User: My target is shikimate kinase from Pseudomonadota: MKSKENLIFLGMMGSGKSSIGSLVAKKLQLNFIDIDNEIETELGLSIKKIFETKGENYFRKFEEKITLKKLKSKPVVISLGGGAFTNRNIRKEVIKNHLSFWLNWSDKILVNRIKNSKKRPLVSNASENEIIDLIKKRSNIYSKALYKIECDSLTKKEIVKKILNIYEAH
My starting nanobody is: QVQLQESGGGLVEAGGSLRLSCLGSGLDTGFLLMGWFRQAPGKEREFVASITKSGRSTNYADSVKGRFTISRDNAKNTVYLQMSSLKPEDTAVYYCAGLDLNWVEVWGQGTQVTVSS

This is the structural model for those sequences.
Amino acid sequence: MKSKENLIFLGMMGSGKSSIGSLVAKKLQLNFIDIDNEIETELGLSIKKIFETKGENYFRKFEEKITLKKLKSKPVVISLGGGAFTNRNIRKEVIKNHLSFWLNWSDKILVNRIKNSKKRPLVSNASENEIIDLIKKRSNIYSKALYKIECDSLTKKEIVKKILNIYEAH
Amino acid sequence: QVQLQESGGGLVEAGGSLRLSCLGSGLDTGFLLMGWFRQAPGKEREFVASITKSGRSTNYADSVKGRFTISRDNAKNTVYLQMSSLKPEDTAVYYCAGLDLNWVEVWGQGTQVTVSS
Repeated sequence: MKSKENLIFLGMMGSGKSSIGSLVAKKLQLNFIDIDNEIETELGLSIKKIFETKGENYFRKFEEKITLKKLKSKPVVISLGGGAFTNRNIRKEVIKNHLSFWLNWSDKILVNRIKNSKKRPLVSNASENEIIDLIKKRSNIYSKALYKIECDSLTKKEIVKKILNIYEAH
Repeated sequence: QVQLQESGGGLVEAGGSLRLSCLGSGLDTGFLLMGWFRQAPGKEREFVASITKSGRSTNYADSVKGRFTISRDNAKNTVYLQMSSLKPEDTAVYYCAGLDLNWVEVWGQGTQVTVSS
């Protein structure tokens, strides 16, 4: 088996990037890393608490450091935090040296998933139009991923199979 | 640090009006979504209103529709809640909330609104 590139999953909250990423990792017998969990483990604080006590600039610098470190751990499957792909250094490394997958869903599906989540009371109480506006702001940056997976008509197993077929072609 | 600070609370007679302000700091790009919640004594925190960064999309709880108006001034990184036709049932601590670029929700400390009969 040749040395394999890391598989990097990105997308909106509710896109299933951690769920799909962990299933792909299991099928490939690779470790799965959720960057947000790694940040919380390393700092001993929730991401919310990190923003409150240390600020966004500190979080972004730390996110960059740990993400770039984990990208050196080949081969691994990584789920990026929702804002990580806005970082130019992370984005350049991922696009150049790794297999990146944007898990894309229609606005309607993402809205339903976001509204049914209890993690973010402000977002879950937002109107459909407010949530669609939020989704559009992220889609431009996610579209820079190497592969776009159109998920709407696919089951989890079909999404995983599509990703594995792409991976095996490299 | 990313912070939200409410102001403008106080005591007002029923039928009166009050305007709450919430100033955001610590984010170069501001908040993607801002809103107001409230918590009356002995009750759970409840949604009041929200507004997107563009200001084109808003949402309101049914209990405040037609009486409260949310607006924002992006140059000042401030969201407002204009409250009119106030009722004793509107008595609560009002909390400002904002959604940053990483979809982390930031909450203010709250400002007391008391509506006397």
How does it sit?

Expert: All structures and outcomes here are model predictions, not experimental results. Numbering runs sequentially along each chain, without an antibody scheme.

The binder's CDR3 reaches target Phe51, Phe59, Met13, Arg138 and the stretch from Arg120 to Val123. CDR2 gathers around target Glu130, CDR1 meets target Glu56, Leu122 and Leu134, and framework residues cover target Pro121 and Asn125.

User: Does changing binder Asn102 to Asp and Glu105 to Arg raise, lower or preserve binding?

Expert: It lowers predicted binding sharply. In CDR3, Asn102 rests on target Phe59, while Glu105 lies against target Arg120 and hydrogen-bonds to the backbone of Leu122 and Val123. The candidate cannot be placed reliably. Reversing the charge beside an arginine may hurt, though the changes are not separated.

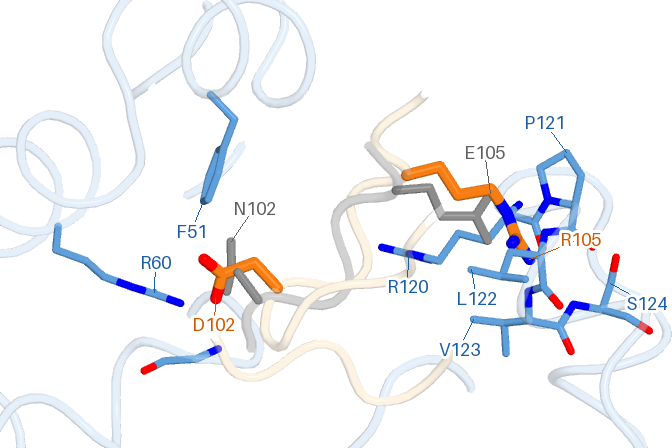
Asn102 to Asp and Glu105 to Arg overlaid on the parent pose, with old side chains gray, new ones orange and target residues, including Arg60 and Arg120, blue. Each close-up shows one of several predicted models, with close polar atoms joined by dashes; the discussion ignores those that don't recur across predictions.

User: Relative to the parent sequence, would Gly26 to Asp, Gly35 to Ala and Leu99 to Pro raise or lower binding?

Expert: Lower it greatly, the model predicts. In CDR3, proline trades leucine's contact with target Leu134 for Leu122. In CDR1, Ala35 also meets target Leu122, and Asp26 stays peripheral. Binder Asp100 gains a salt bridge to target Arg60, but Leu33, Phe37 and Trp103 of the binder lose hydrophobic contacts. Proline may be distorting the loop.

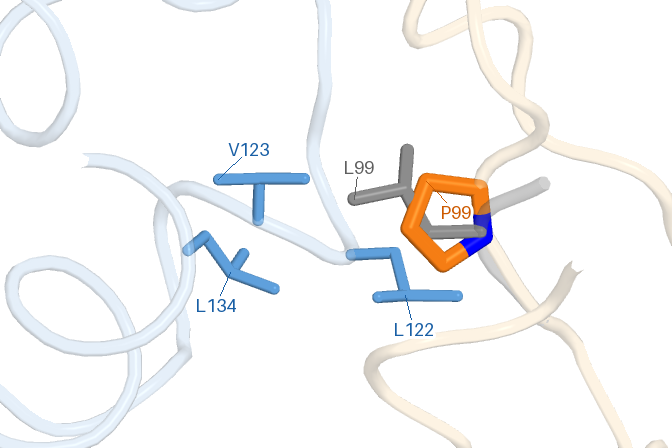
Leu99 to Pro beside target Leu122, Val123 and Leu134.

User: Would Leu101 to Glu make a stronger or weaker candidate?

Expert: Neither; predicted binding is about equivalent, so the parent stays. This CDR3 residue hydrogen-bonds to target Arg138 through its backbone before and after, which probably explains why the side chain matters little.

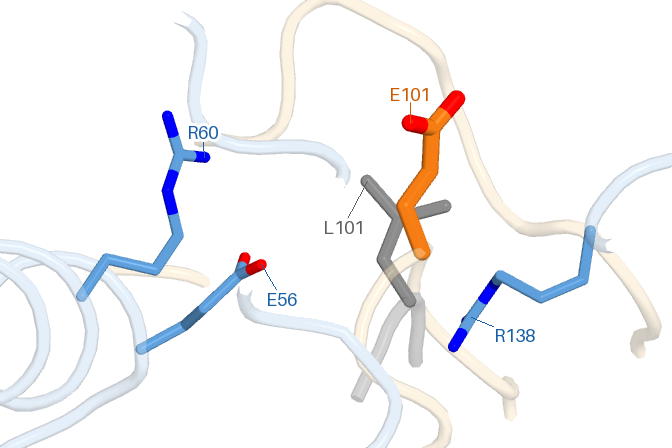
Leu101 to Glu with target Glu56, Arg60 and Arg138.

User: I'm worried Leu99 to Met might wreck binding. Should I be?

Expert: No, it is predicted to leave binding about the same. Methionine, also hydrophobic, covers target Val123 and Leu134 as leucine does. With no clear gain, Leu99 stays.

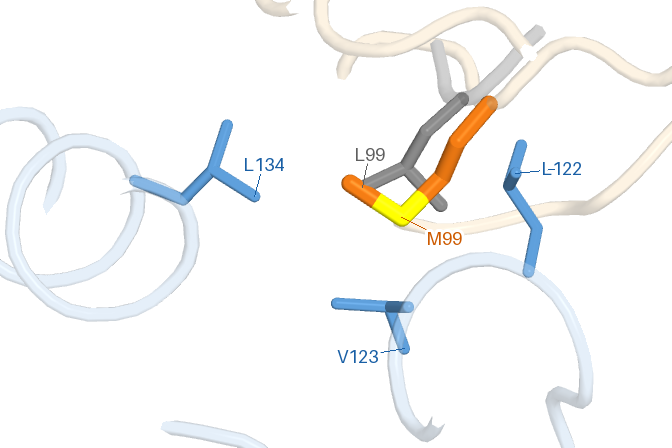
Leu99 to Met near target Val123 and Leu134.

User: Tell me whether Asp100 to Thr with Asn102 to Tyr raises, lowers or preserves binding.

Expert: It raises predicted binding, and both changes enter the parent sequence. Binder position 100 touches target Phe51 either way. Tyr102 keeps asparagine's contact with target Phe59, adds Phe51 and Gly83, and hydrogen-bonds to Glu63. A ring with a polar tip plausibly suits this aromatic patch with charged neighbours, although Thr100 may contribute too.

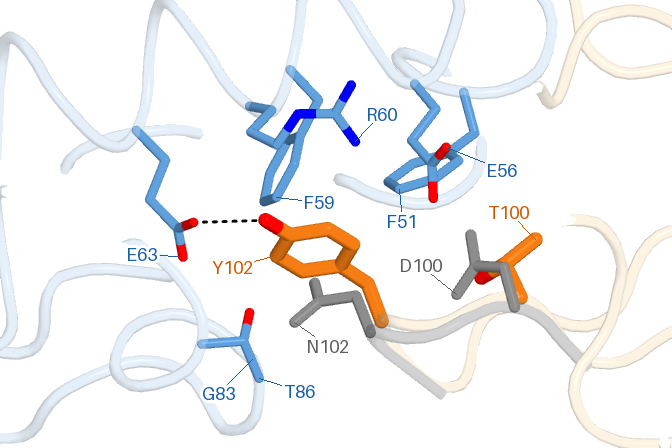
Asn102 to Tyr and Asp100 to Thr among target Phe51, Phe59, Glu63 and Gly83.

User: Would Leu33 to Arg with Ser57 to Asp be expected to raise or lower binding?

Expert: Lower it steeply, by prediction. CDR1's Leu33 sits against target Leu122, Val123 and Glu130, while CDR2's Ser57 touches target Glu130 and hydrogen-bonds to Asp133. No dependable arrangement emerges for the candidate. Either a charge in a largely greasy spot or an acid beside acids could be responsible.

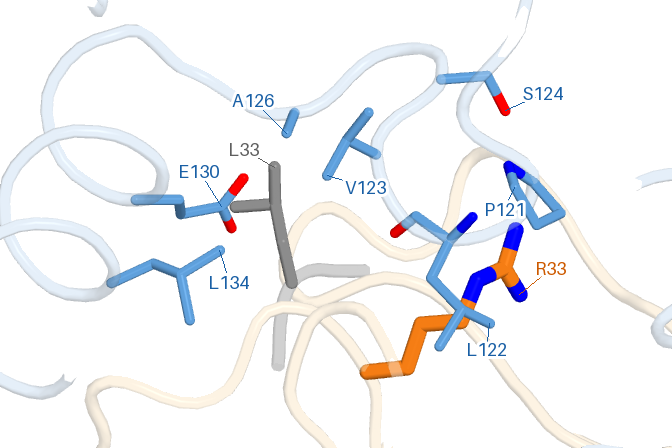
Leu33 to Arg near target Leu122, Val123 and Glu130.

User: Is a candidate with Thr52 to Ser, Leu99 to Ile and Leu101 to Pro stronger or weaker?

Expert: Weaker, as modelled. Ser52 in CDR2 still meets target Glu130, Ile99 adds target Arg120 and Leu122 to Val123, and Pro101 keeps the backbone bond to target Arg138. However, binder Glu105 loses its contact with target Pro121 and its bond to Val123, which may outweigh the gains.

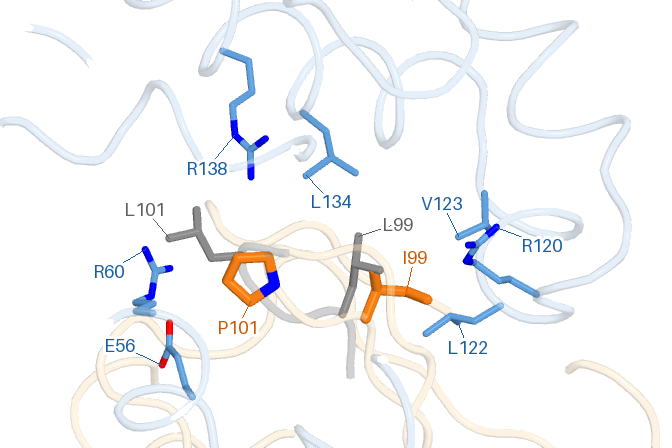
Leu99 to Ile and Leu101 to Pro with target Arg120, Leu122, Val123 and Arg138.

User: Should I worry that Asp28 to Tyr with Gly98 to Leu might wreck binding?

Expert: Yes, binding is predicted to worsen greatly. CDR1's Asp28 only grazes target Asn57, and CDR3's Gly98 hardly reaches target Leu122. The candidate has no trustworthy placement, so contacts explain little. Perhaps the loop needs glycine's small size or flexibility.

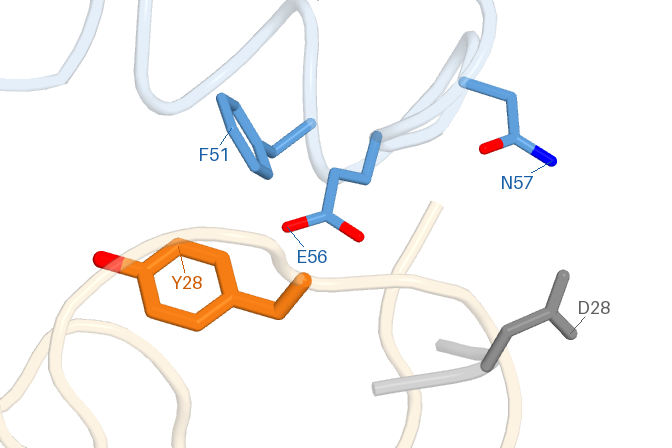
Asp28 to Tyr overlaid on the parent pose near target Glu56 and Asn57.

User: Does Ser50 to Lys with Trp103 to Tyr raise, lower or preserve binding?

Expert: It roughly preserves predicted binding, and neither change is kept. In CDR2, Lys50 replaces a hydrogen bond to target Glu130 with a salt bridge. In CDR3, Tyr103 gives up tryptophan's contacts with target Ile114 and Val123 but reaches Arg138 and bonds to the backbone of Leu134. Binder Leu32 and Leu33 lose some packing, so gains and losses may cancel.

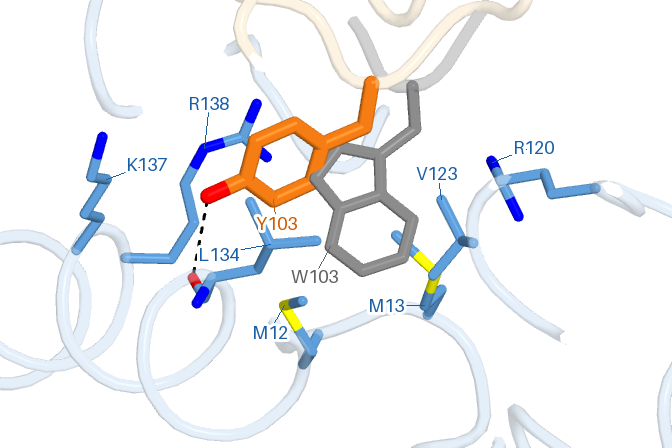
Trp103 to Tyr among target Met12, Met13, Leu134 and Arg138.

User: Against the parent sequence, would Gly98 to Ile, Leu99 to Gly and Leu101 to Asn raise or lower binding?

Expert: A large drop is expected. In the parent, Gly98 skims target Leu122, Leu99 leans on target Val123, and Leu101 bonds to target Arg138. The model cannot settle how the candidate sits. Bulk at binder position 98 is again a suspect, as is stripping away the Leu99 side chain.

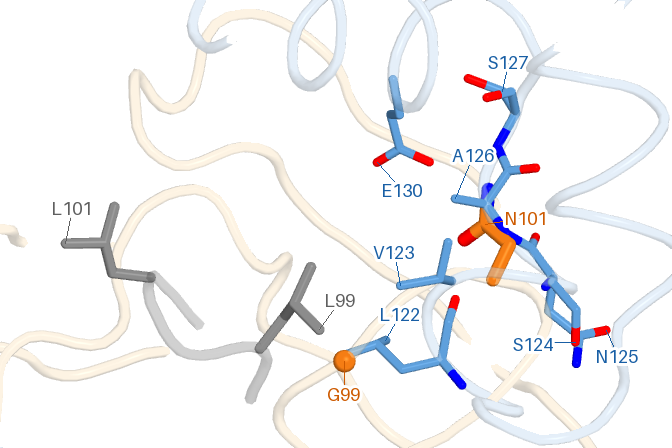
Leu101 to Asn and Leu99 to Gly overlaid on the parent pose, with target Leu122, Val123 and Glu130.

User: Would Ser57 to Tyr make a stronger or weaker candidate?

Expert: Stronger, the prediction says, and it joins the parent sequence. Serine touches target Glu130 and hydrogen-bonds to Asp133. Tyrosine gives up that bond but lies across target Asn129, Glu130 and Asp133. Broader coverage of this helix surface seems worth more than the bond.

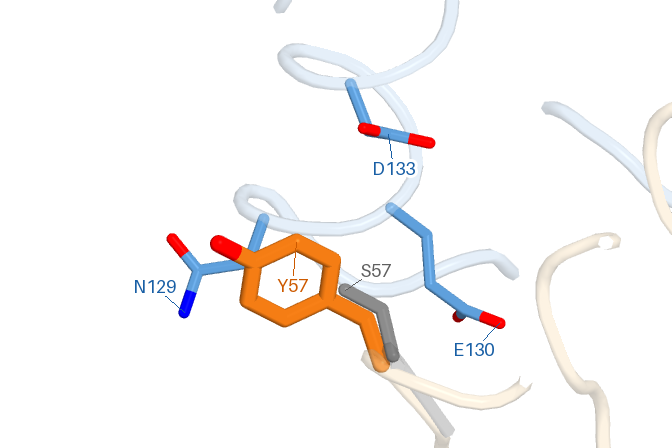
Ser57 to Tyr beside target Asn129, Glu130 and Asp133.

User: I'm worried about Leu32 to Met, Ser50 to Tyr and Thr52 to Tyr. Should I be?

Expert: Yes, predicted binding is far worse. In the parent, Leu32 touches target Leu134, while the small Ser50 and Thr52 sit against target Glu130, the serine through a hydrogen bond. The candidate finds no convincing fit, possibly because the rings crowd that glutamate.

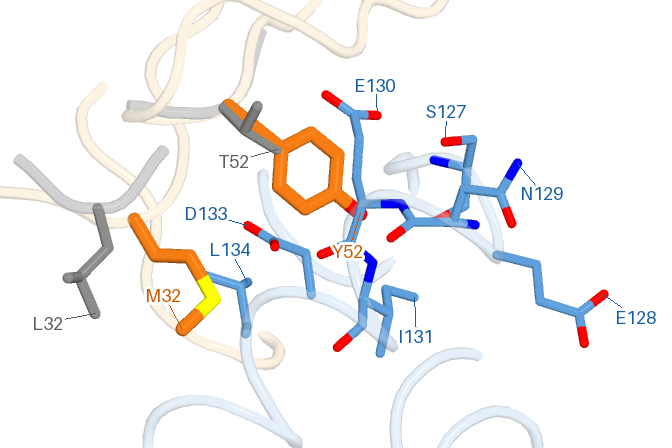
Thr52 to Tyr and Leu32 to Met overlaid on the parent pose near target Glu130, Asp133 and Leu134.

User: Do Asp28 to Thr, Leu32 to Glu and Trp103 to Asp raise, lower or preserve binding?

Expert: They raise predicted binding, and all are carried forward. Thr28 hydrogen-bonds to target Glu56, which aspartate only brushes, and Glu32 keeps the contact with target Leu134. Asp103 sheds much of tryptophan's hydrophobic packing, but still touches target Met13, keeps its backbone bond to Arg120 and gains a salt bridge to Arg138. Binder Tyr102 also gains a bond to target Glu56. The polar pairings may repay the lost packing, though no change can be credited alone.

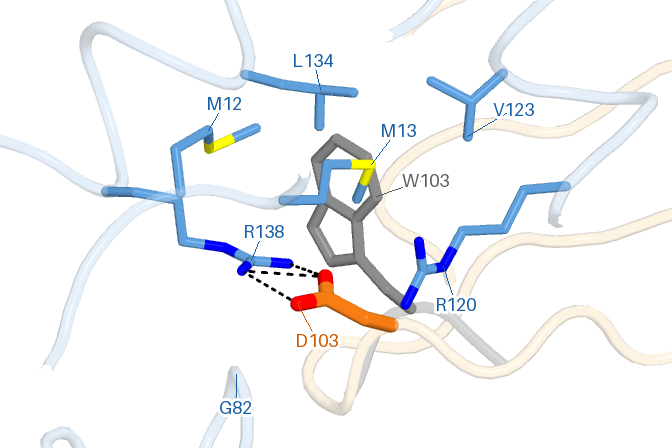
Trp103 to Asp among target Met13, Arg120 and Arg138.

User: Relative to this parent, would Leu27 to Pro, Tyr102 to Val and Glu105 to Tyr raise or lower binding?

Expert: Lower it severely, according to the model. Pro27 in CDR1 largely lets go of target Glu56, and binder Thr28 and Thr29 lose bonds to it. Val102 loses tyrosine's contact with target Phe51 and its bonds to Glu56 and Arg60. Tyr105 bonds to the backbone of target Val123 but no longer Leu122. The damage probably comes from several places.

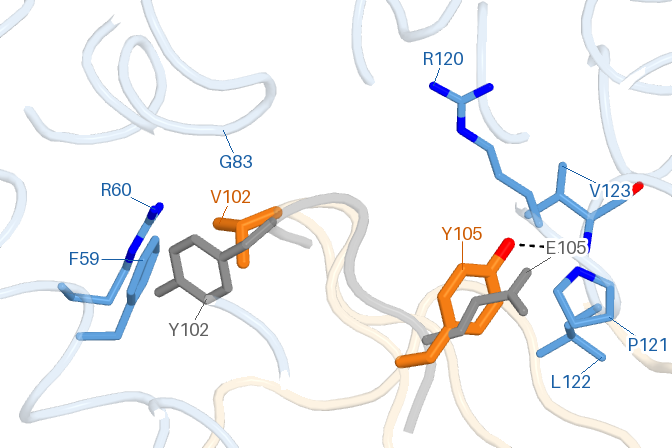
Glu105 to Tyr and Tyr102 to Val with target Phe59, Arg60, Leu122 and Val123.

User: Would Tyr57 to Ala with Tyr102 to Phe be stronger or weaker?

Expert: Weaker in the prediction, so the parent stays. Ala57 still touches target Asn129 and Glu130 but misses Asp133. Phe102 keeps the ring's packing but, lacking a hydroxyl, loses the bonds to target Glu56 and Arg60. Either loss could matter.

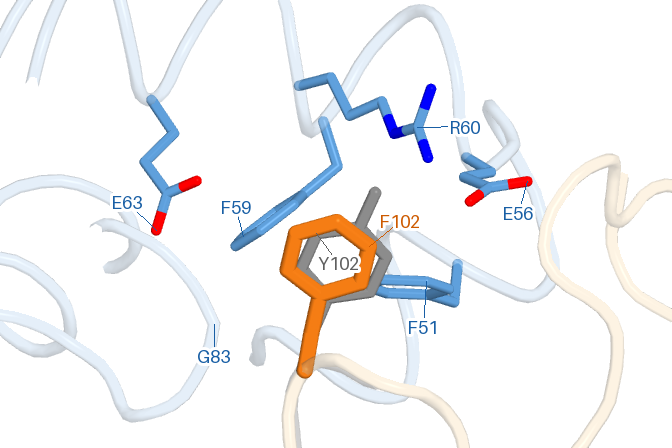
Tyr102 to Phe among target Phe51, Glu56, Phe59 and Arg60.

User: Which design is best overall?

Expert: The best predicted design is: QVQLQESGGGLVEAGGSLRLSCLGSGLTTGFELMGWFRQAPGKEREFVASITKSGRYTNYADSVKGRFTISRDNAKNTVYLQMSSLKPEDTAVYYCAGLTLYDVEVWGQGTQVTVSS
It carries Asp28 to Thr, Leu32 to Glu, Ser57 to Tyr, Asp100 to Thr, Asn102 to Tyr and Trp103 to Asp. Its interface is confidently modelled, and its predicted binding is far better than the start's.

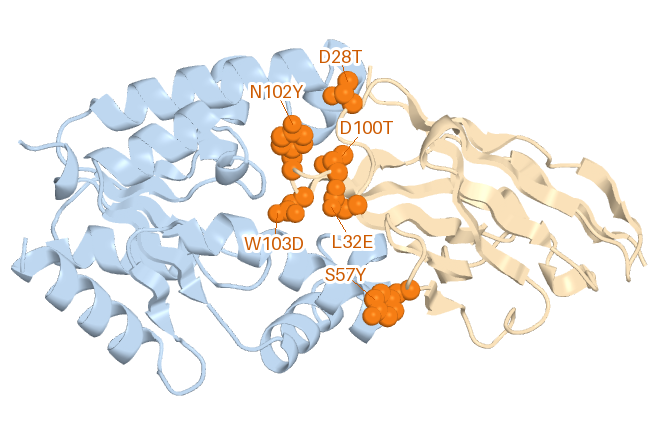
The final complex, with the target pale blue, the binder pale orange and side chains differing from the start as orange spheres.

User: What does this target want from a binder?

Expert: The predictions favor tyrosine at binder position 57, spanning target Asn129, Glu130 and Asp133, the only gain traced to a lone change. From combined changes, they favor a hydroxyl-bearing ring at 102 against target Phe51 and Phe59, and threonine at 28 bonding to target Glu56. Position 103 need not be aromatic, since aspartate can pair with target Arg138.

They also favor keeping binder Glu105 against the target backbone at Leu122 and Val123, leucine at 33, and leucine or methionine at 99. Position 101 bonds through its backbone and accepts glutamate as well as leucine.

The cautions all come from combined changes and so are tentative: avoid bulk at binder position 98, proline or glycine at 99, arginine at 33, aspartate at 57, paired rings at 50 and 52, and replacing Glu105.